The target is a HicB family protein from Streptosporangiaceae; proteins of this family commonly act as antitoxins in bacterial toxin-antitoxin systems. The binder is a nanobody, and each chain is numbered sequentially as shown.

Target sequence: MNKTIKYVVTFENGRWVSRCPTGEVEGVGVAASLSQLERDLAEIHAWAWPESTPGVEFTFDLPEEVAGVVAEYSREKELAETHTKRAAELAVRAAKMLTSHWSEPDTARVMGLSKQRVHQLKVSA

Starting nanobody: EVQLVESGGGLVQPGGSLRLSCAASGYVDSIKTMGWYRQAPGKGREFVAAILVNGLAAYADSVKGRFTISRDNSKNTVYLQMNSLRAEDTAVYYCAASPRDDLNYLYWGQGTQVTVSS

The site on the target combines a helix (D40 to A48), a short strand (G29, V30) and the loop before it (G23 to V28). The helix offers two acids, D40 and E43, beside the apolar L41 and I44 and the broad aromatic W47. The loop and strand are rich in glycine and valine.

In the starting model, the binder's K32 and T33 (CDR1) meet E43, and K32 also pairs with D40. In CDR2, L52 lies against D40 and I44, while L56 covers V25, V28, G29 and L41. CDR3 and framework residues surround W47. All structures and binding effects here are computed estimates, and only experiments could confirm them.

## Step 1: positions 33, 52 and 55

The replacement T33->I/L52->I/G55->L underperforms the template, here the starting design, in silico, so the template stays. I33 still touches W47 but loses T33's hydrogen bond to E43, as an apolar side chain must. I52 keeps the contacts of L52 with D40 and I44, and L55 only grazes the loop. The binder's S98 also loses its bond to E43. Lost polar contact with this acid probably contributes.

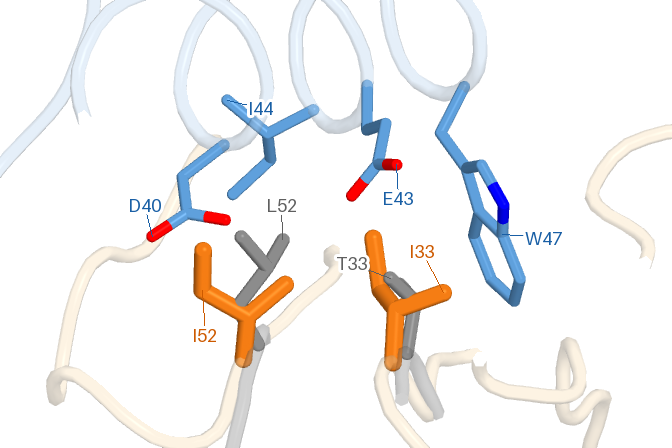
Close-up of T33->I and L52->I near target residues D40, E43, I44 and W47, with the old side chains gray, the new ones orange and the target blue. Dashes in these pictures mark polar contacts in a single prediction; the discussion ignores those that don't recur across predictions.

## Step 2: positions 56 and 106

L56->F/L106->R comes out behind in the prediction, and the starting design remains the template. F56 (CDR2) gains I44 but gives up V25; R106 (CDR3) still lies against W47. Elsewhere, A57 loses its backbone-to-backbone hydrogen bond with E26, and S98 its bond to E43. These losses may outweigh the new contacts, but the pair cannot show which replacement matters.

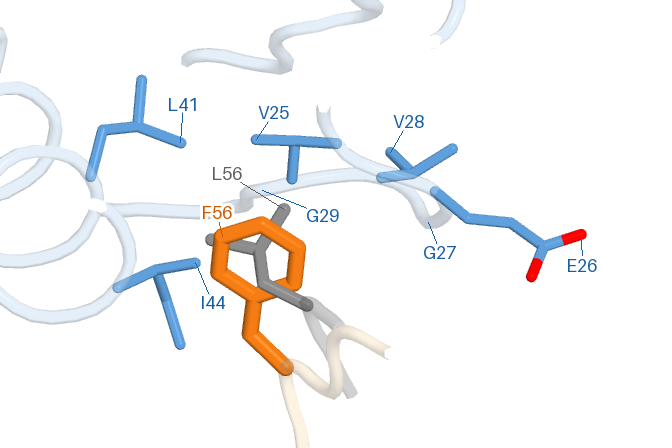
Close-up of L56->F beside target residues V25, E26, G27, V28, G29, L41 and I44.

## Step 3: positions 52 and 56

With L52->Y/L56->F, both in CDR2, the modelled interface improves, and this design becomes the template. Y52 hydrogen-bonds to D40 and also covers E43 and I44, where L52 could offer only apolar contact. F56 now spans V25 to G29, D40, L41 and I44. K32 loses its salt bridges to D40 and E43, yet the pair still gains, perhaps because the larger aromatic surfaces compensate.

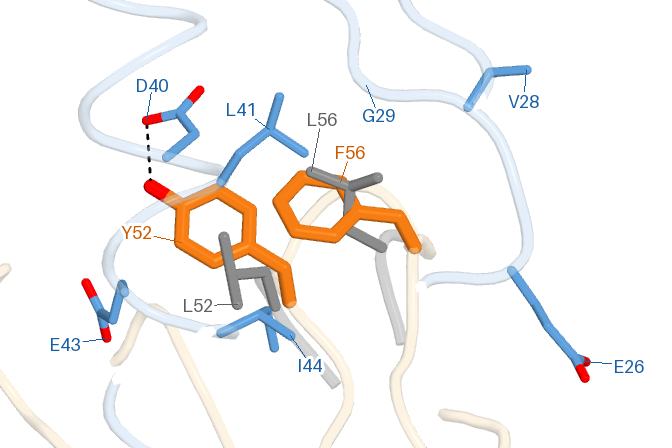
Close-up of L52->Y and L56->F beside target residues E26, V28, G29, D40, L41, E43 and I44.

## Step 4: positions 33 and 58

T33->S/A58->L is predicted to weaken binding greatly, leaving the template unchanged. T33 (CDR1) bonds to E43 and rests on W47; A58 (CDR2) lightly touches E24, V25, I44, A48 and W49. The variant has no reliably modelled placement, so its new contacts cannot be read. Leucine's extra bulk at the close-set position 58 is one possible cause.

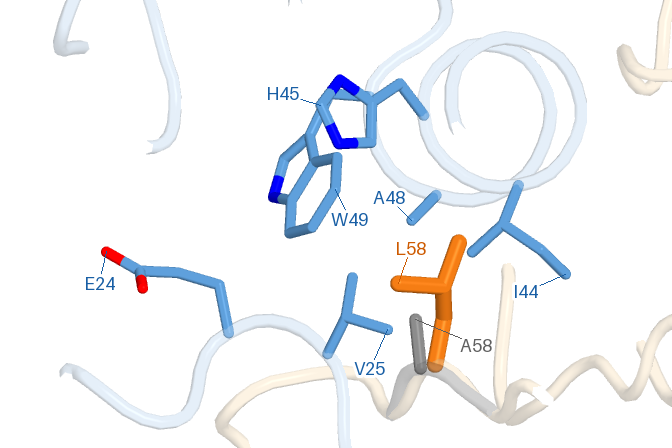
Close-up of A58->L, laid onto the earlier design's pose, near target residues E24, V25, I44, H45, A48 and W49.

## Step 5: positions 52 and 103

Y52->R/L103->F is expected to hurt badly, and the template is kept. Y52 bonds to D40 and covers E43 and I44, while L103 (CDR3) rests on A46 and W47. Arginine's charge might seem to suit two acids, but it lacks tyrosine's aromatic ring. With the variant's pose uncertain, that remains a tentative reason.

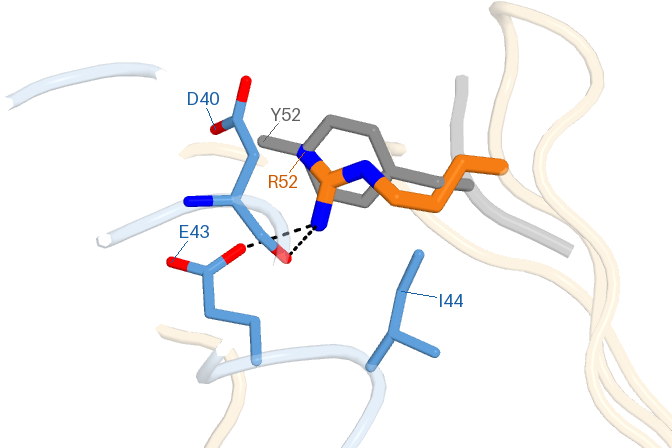
Close-up of Y52->R near target residues D40, E43 and I44.

## Step 6: positions 55 and 56

G55->Y/F56->W, in CDR2, falls far behind in the prediction, so the template stands. Y55 gains contact with V28 and G29, where G55 only brushed E26. W56 keeps most of F56's neighbours, exchanging I44 for L37, and A58 now reaches I44. These contacts do not explain so large a drop; the added bulk of both side chains may carry a cost they do not show.

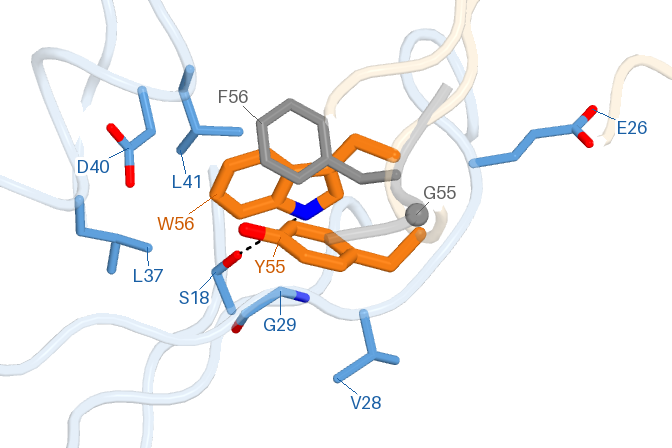
Close-up of G55->Y and F56->W near target residues S18, E26, V28, G29, L37, D40 and L41.

## Step 7: positions 54, 98 and 106

N54->Q/S98->T/L106->R outperforms the template in silico and replaces it. In CDR2, N54 merely skims V28, G29 and V30, whereas the longer Q54 hydrogen-bonds to the backbone of V30. In CDR3, T98 adds a bond to W47 while keeping its contact there, and R106 still lies against W47, as L106 did. The two new bonds probably help, though the three replacements are not separated.

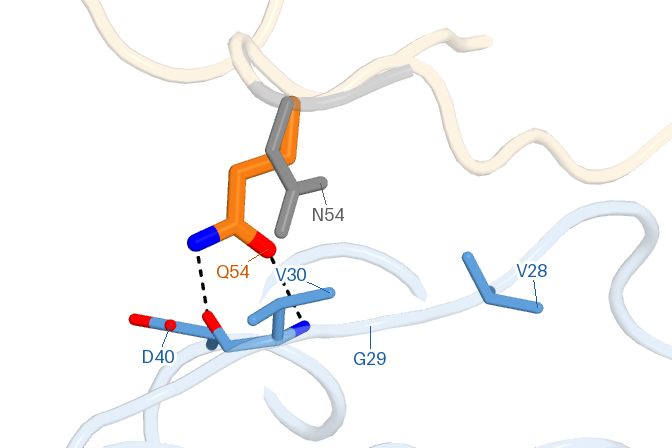
Close-up of N54->Q beside target residues V28, G29, V30 and D40.

## Step 8: positions 33, 52 and 106

T33->P/Y52->N/R106->A underperforms by a wide margin in the prediction; the template is retained. The template's T33 bonds to E43, Y52 bonds to D40, and R106 covers part of W47. Each newcomer is less able to do the same: proline has no polar side chain, asparagine no ring, and alanine little surface. That may explain the drop, although the variant's pose is not dependable.

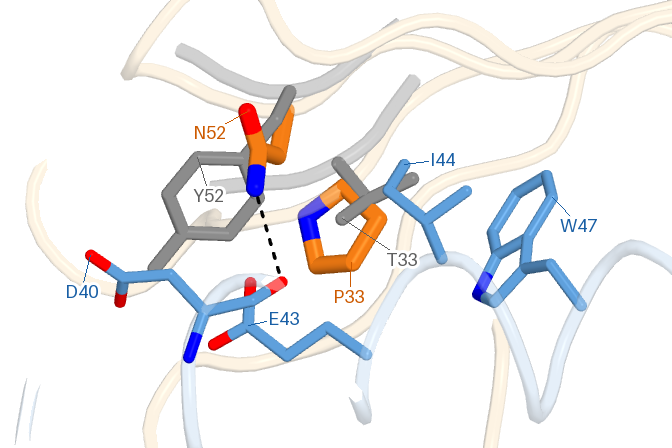
Close-up of T33->P and Y52->N near target residues D40, E43, I44 and W47.

## Step 9: positions 33 and 52

T33->Q/Y52->T is predicted to weaken binding severely, so nothing is carried forward. Both newcomers are polar, as are the residues they replace. T52, however, is much smaller than the tyrosine that covers D40, E43 and I44, and Q33 is longer than the threonine between E43 and W47. A mismatch in size is a plausible reason, but no trustworthy pose shows it.

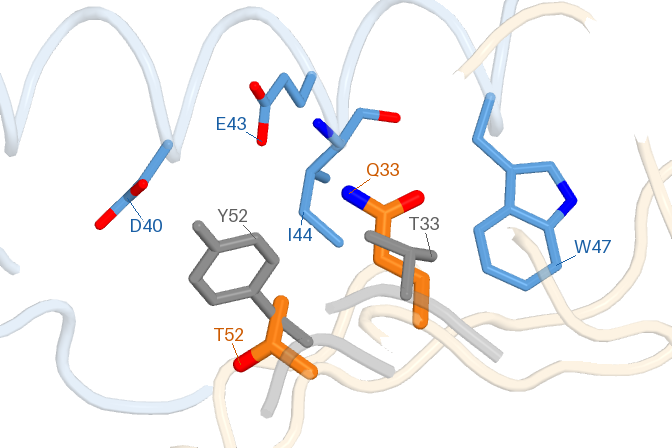
Close-up of T33->Q and Y52->T near target residues D40, E43, I44 and W47.

## Step 10: positions 35, 51 and 56

For G35->K/I51->V/F56->L, the modelled interface deteriorates sharply, and the template is unchanged. G35 (CDR1) lies close to W47 and I51 (CDR2) close to I44, each with slight contact; F56 has the broad contact gained in step 3. A long, charged lysine at a glycine position beside W47 is a likely burden, and leucine offers less surface than phenylalanine. The pose is too uncertain to divide the blame.

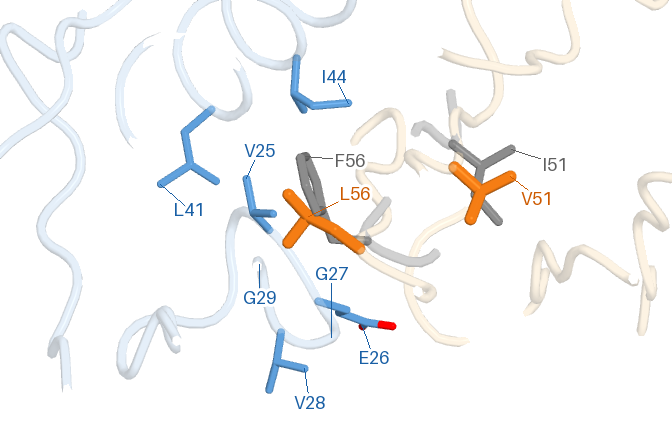
Close-up of I51->V and F56->L near target residues V25, E26, G27, V28, G29, L41 and I44.

## Step 11: positions 32 and 103

K32->S/L103->P comes out ahead in the prediction and becomes the template. K32 had only grazed E43, whereas S32 hydrogen-bonds to it. P103 (CDR3) keeps L103's contact with E43, and T98 now touches E43 as well. The small polar serine plausibly contributes, but proline's share is unknown.

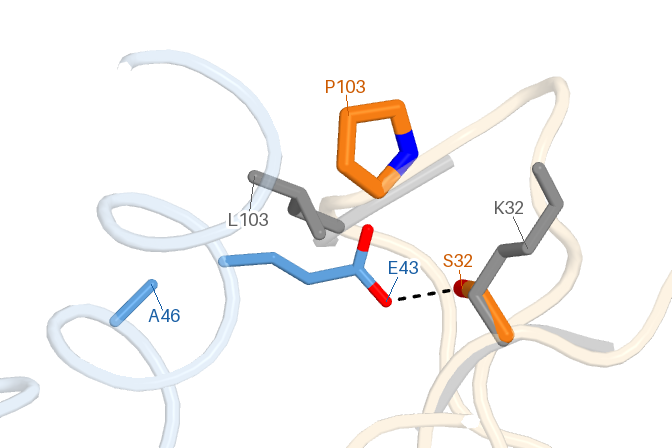
Close-up of K32->S and L103->P beside target residues E43 and A46.

## Step 12: positions 35 and 58

G35->L/A58->G is expected to hurt greatly; the template remains. G35 sits beside W47, and A58 lightly touches E24, I44 and A48. Leucine brings bulk to the first position, while glycine removes the only side-chain carbon at the second. Either could matter, and the unreliable pose does not decide.

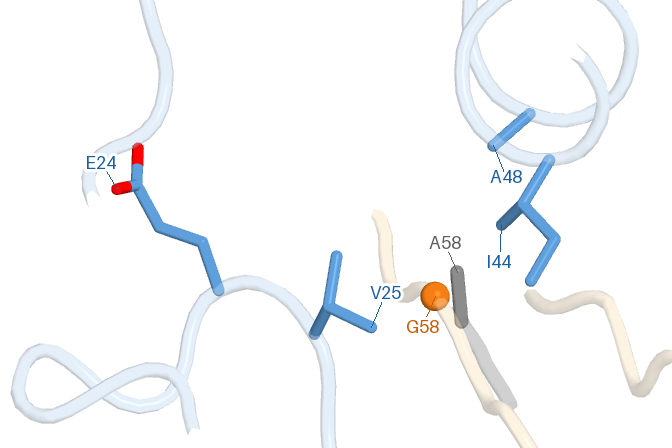
Close-up of A58->G near target residues E24, V25, I44 and A48.

## Step 13: positions 32 and 59

S32->R/Y59->W falls behind the template in silico, which is therefore kept. R32 loses the hydrogen bond to E43 and only skims that residue, despite its opposite charge. W59 (CDR2) still covers E26, as Y59 did. The lost bond is the clearer clue, though the pair leaves some doubt.

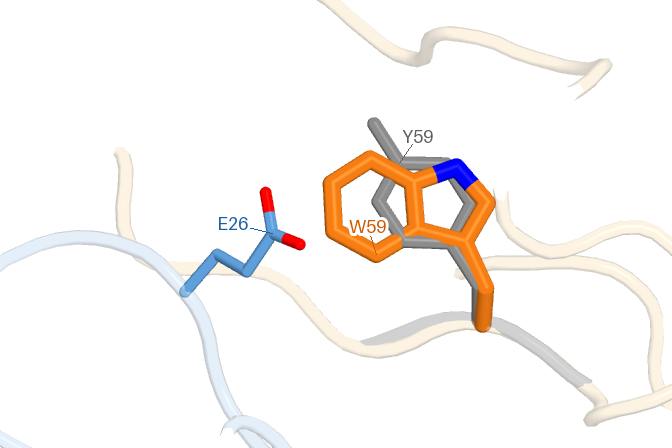
Close-up of Y59->W beside target residue E26.

## Step 14: positions 35 and 57

With G35->D/A57->P, predicted binding drops steeply, and the template holds. A57 (CDR2) joins E26 through a backbone-to-backbone hydrogen bond. Proline lacks the backbone N-H of other residues, so it may disturb this link, while D35 puts a charge beside W47. No dependable pose separates the two effects.

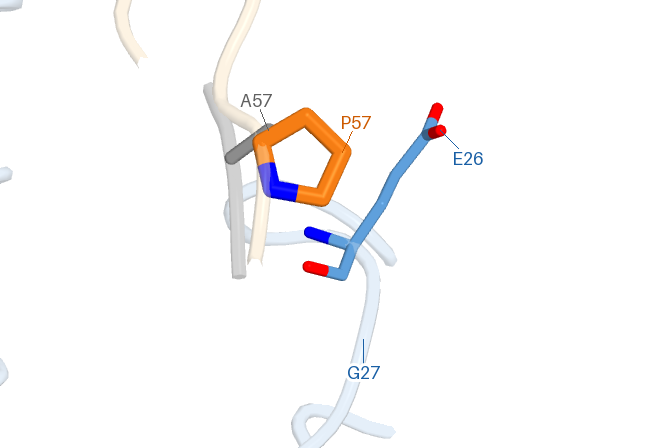
Close-up of A57->P, laid onto the earlier design's pose, near target residues E26 and G27.

## Step 15: positions 56 and 106

F56->L/R106->Y is far behind in the prediction, so the template stays. L56 loses contact with G27 and I44, consistent with its smaller surface. Y106 still lies against W47, and T98 gains a hydrogen bond to E43, but Q54 loses its bond to the backbone of V30. The reduced CDR2 contact may account for part of the fall.

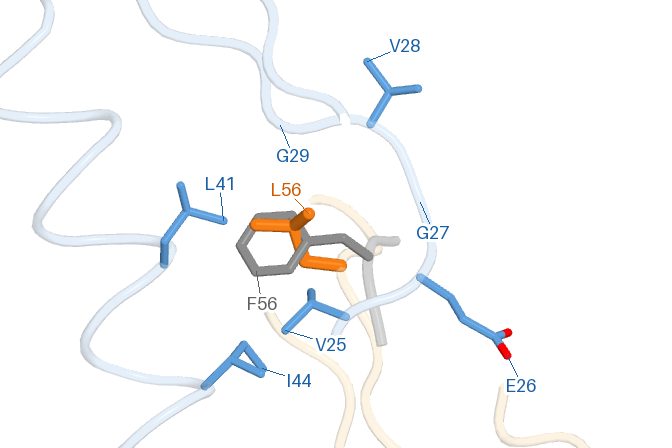
Close-up of F56->L beside target residues V25, E26, G27, V28, G29, L41 and I44.

## Step 16: positions 32 and 50

S32->D/A50->Y is predicted to weaken binding strongly, and the template is not replaced. S32 bonds to E43, and A50 (CDR2) rests on W47. Aspartate would set a negative charge near an acid, and tyrosine would add much bulk beside W47. Both are reasonable suspects, but the pose is unreliable.

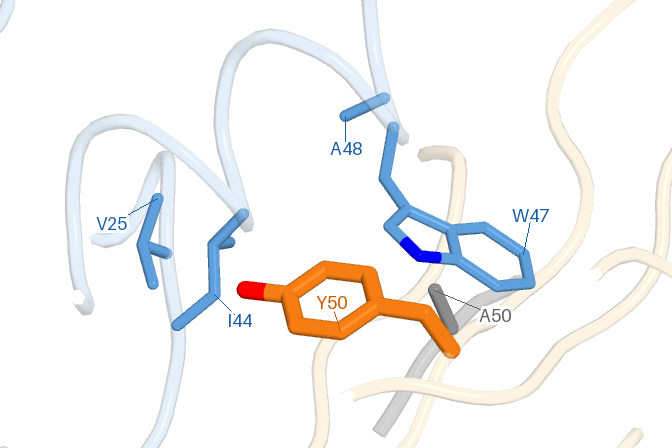
Close-up of A50->Y near target residues V25, I44, W47 and A48.

## The resulting design

The best design overall is the one from step 11. It combines K32->S, L52->Y, N54->Q, L56->F, S98->T, L103->P and L106->R, and is predicted to bind far better than the start.

Final nanobody: EVQLVESGGGLVQPGGSLRLSCAASGYVDSISTMGWYRQAPGKGREFVAAIYVQGFAAYADSVKGRFTISRDNSKNTVYLQMNSLRAEDTAVYYCAATPRDDPNYRYWGQGTQVTVSS

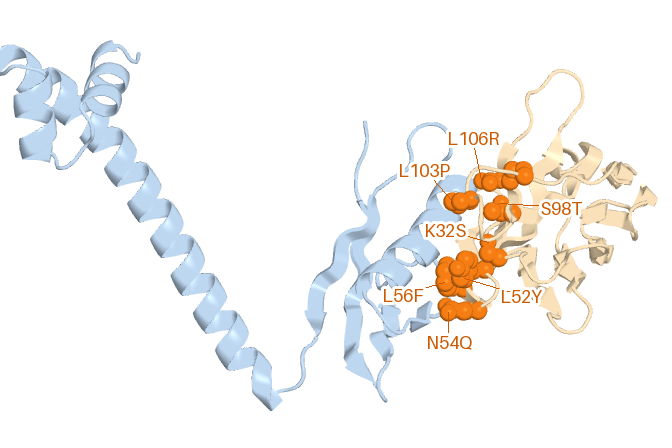
The whole final complex, with the target pale blue, the binder pale orange and the side chains that differ from the start as orange spheres.

## What this target wants from a binder

The predictions favor an aromatic, hydrogen-bonding residue at binder position 52, where Y52 serves D40, E43 and I44; arginine, asparagine and threonine all appear in losing combinations. At position 56 they favor phenylalanine, which covers the loop, L41 and I44. Its first trial, beside L106->R, did fall short, so its benefit depends on context.

Near E43, small polar residues look best: S32 and T33 in the final design. Arginine or aspartate at 32, and every substitute tried at 33, came with a loss. Around W47, T98 and R106 fit the best model, while G35 and A50 appear to need to stay small. At the loop and strand, Q54 reaches the backbone of V30, and A57 is best left able to pair with E26.

What to avoid, then, is bulk at 35, 50 and 58, proline at 57, and the loss of polar partners for D40 and E43. Most of these replacements were tested in company, so each lesson is a lead to test singly, not a settled rule.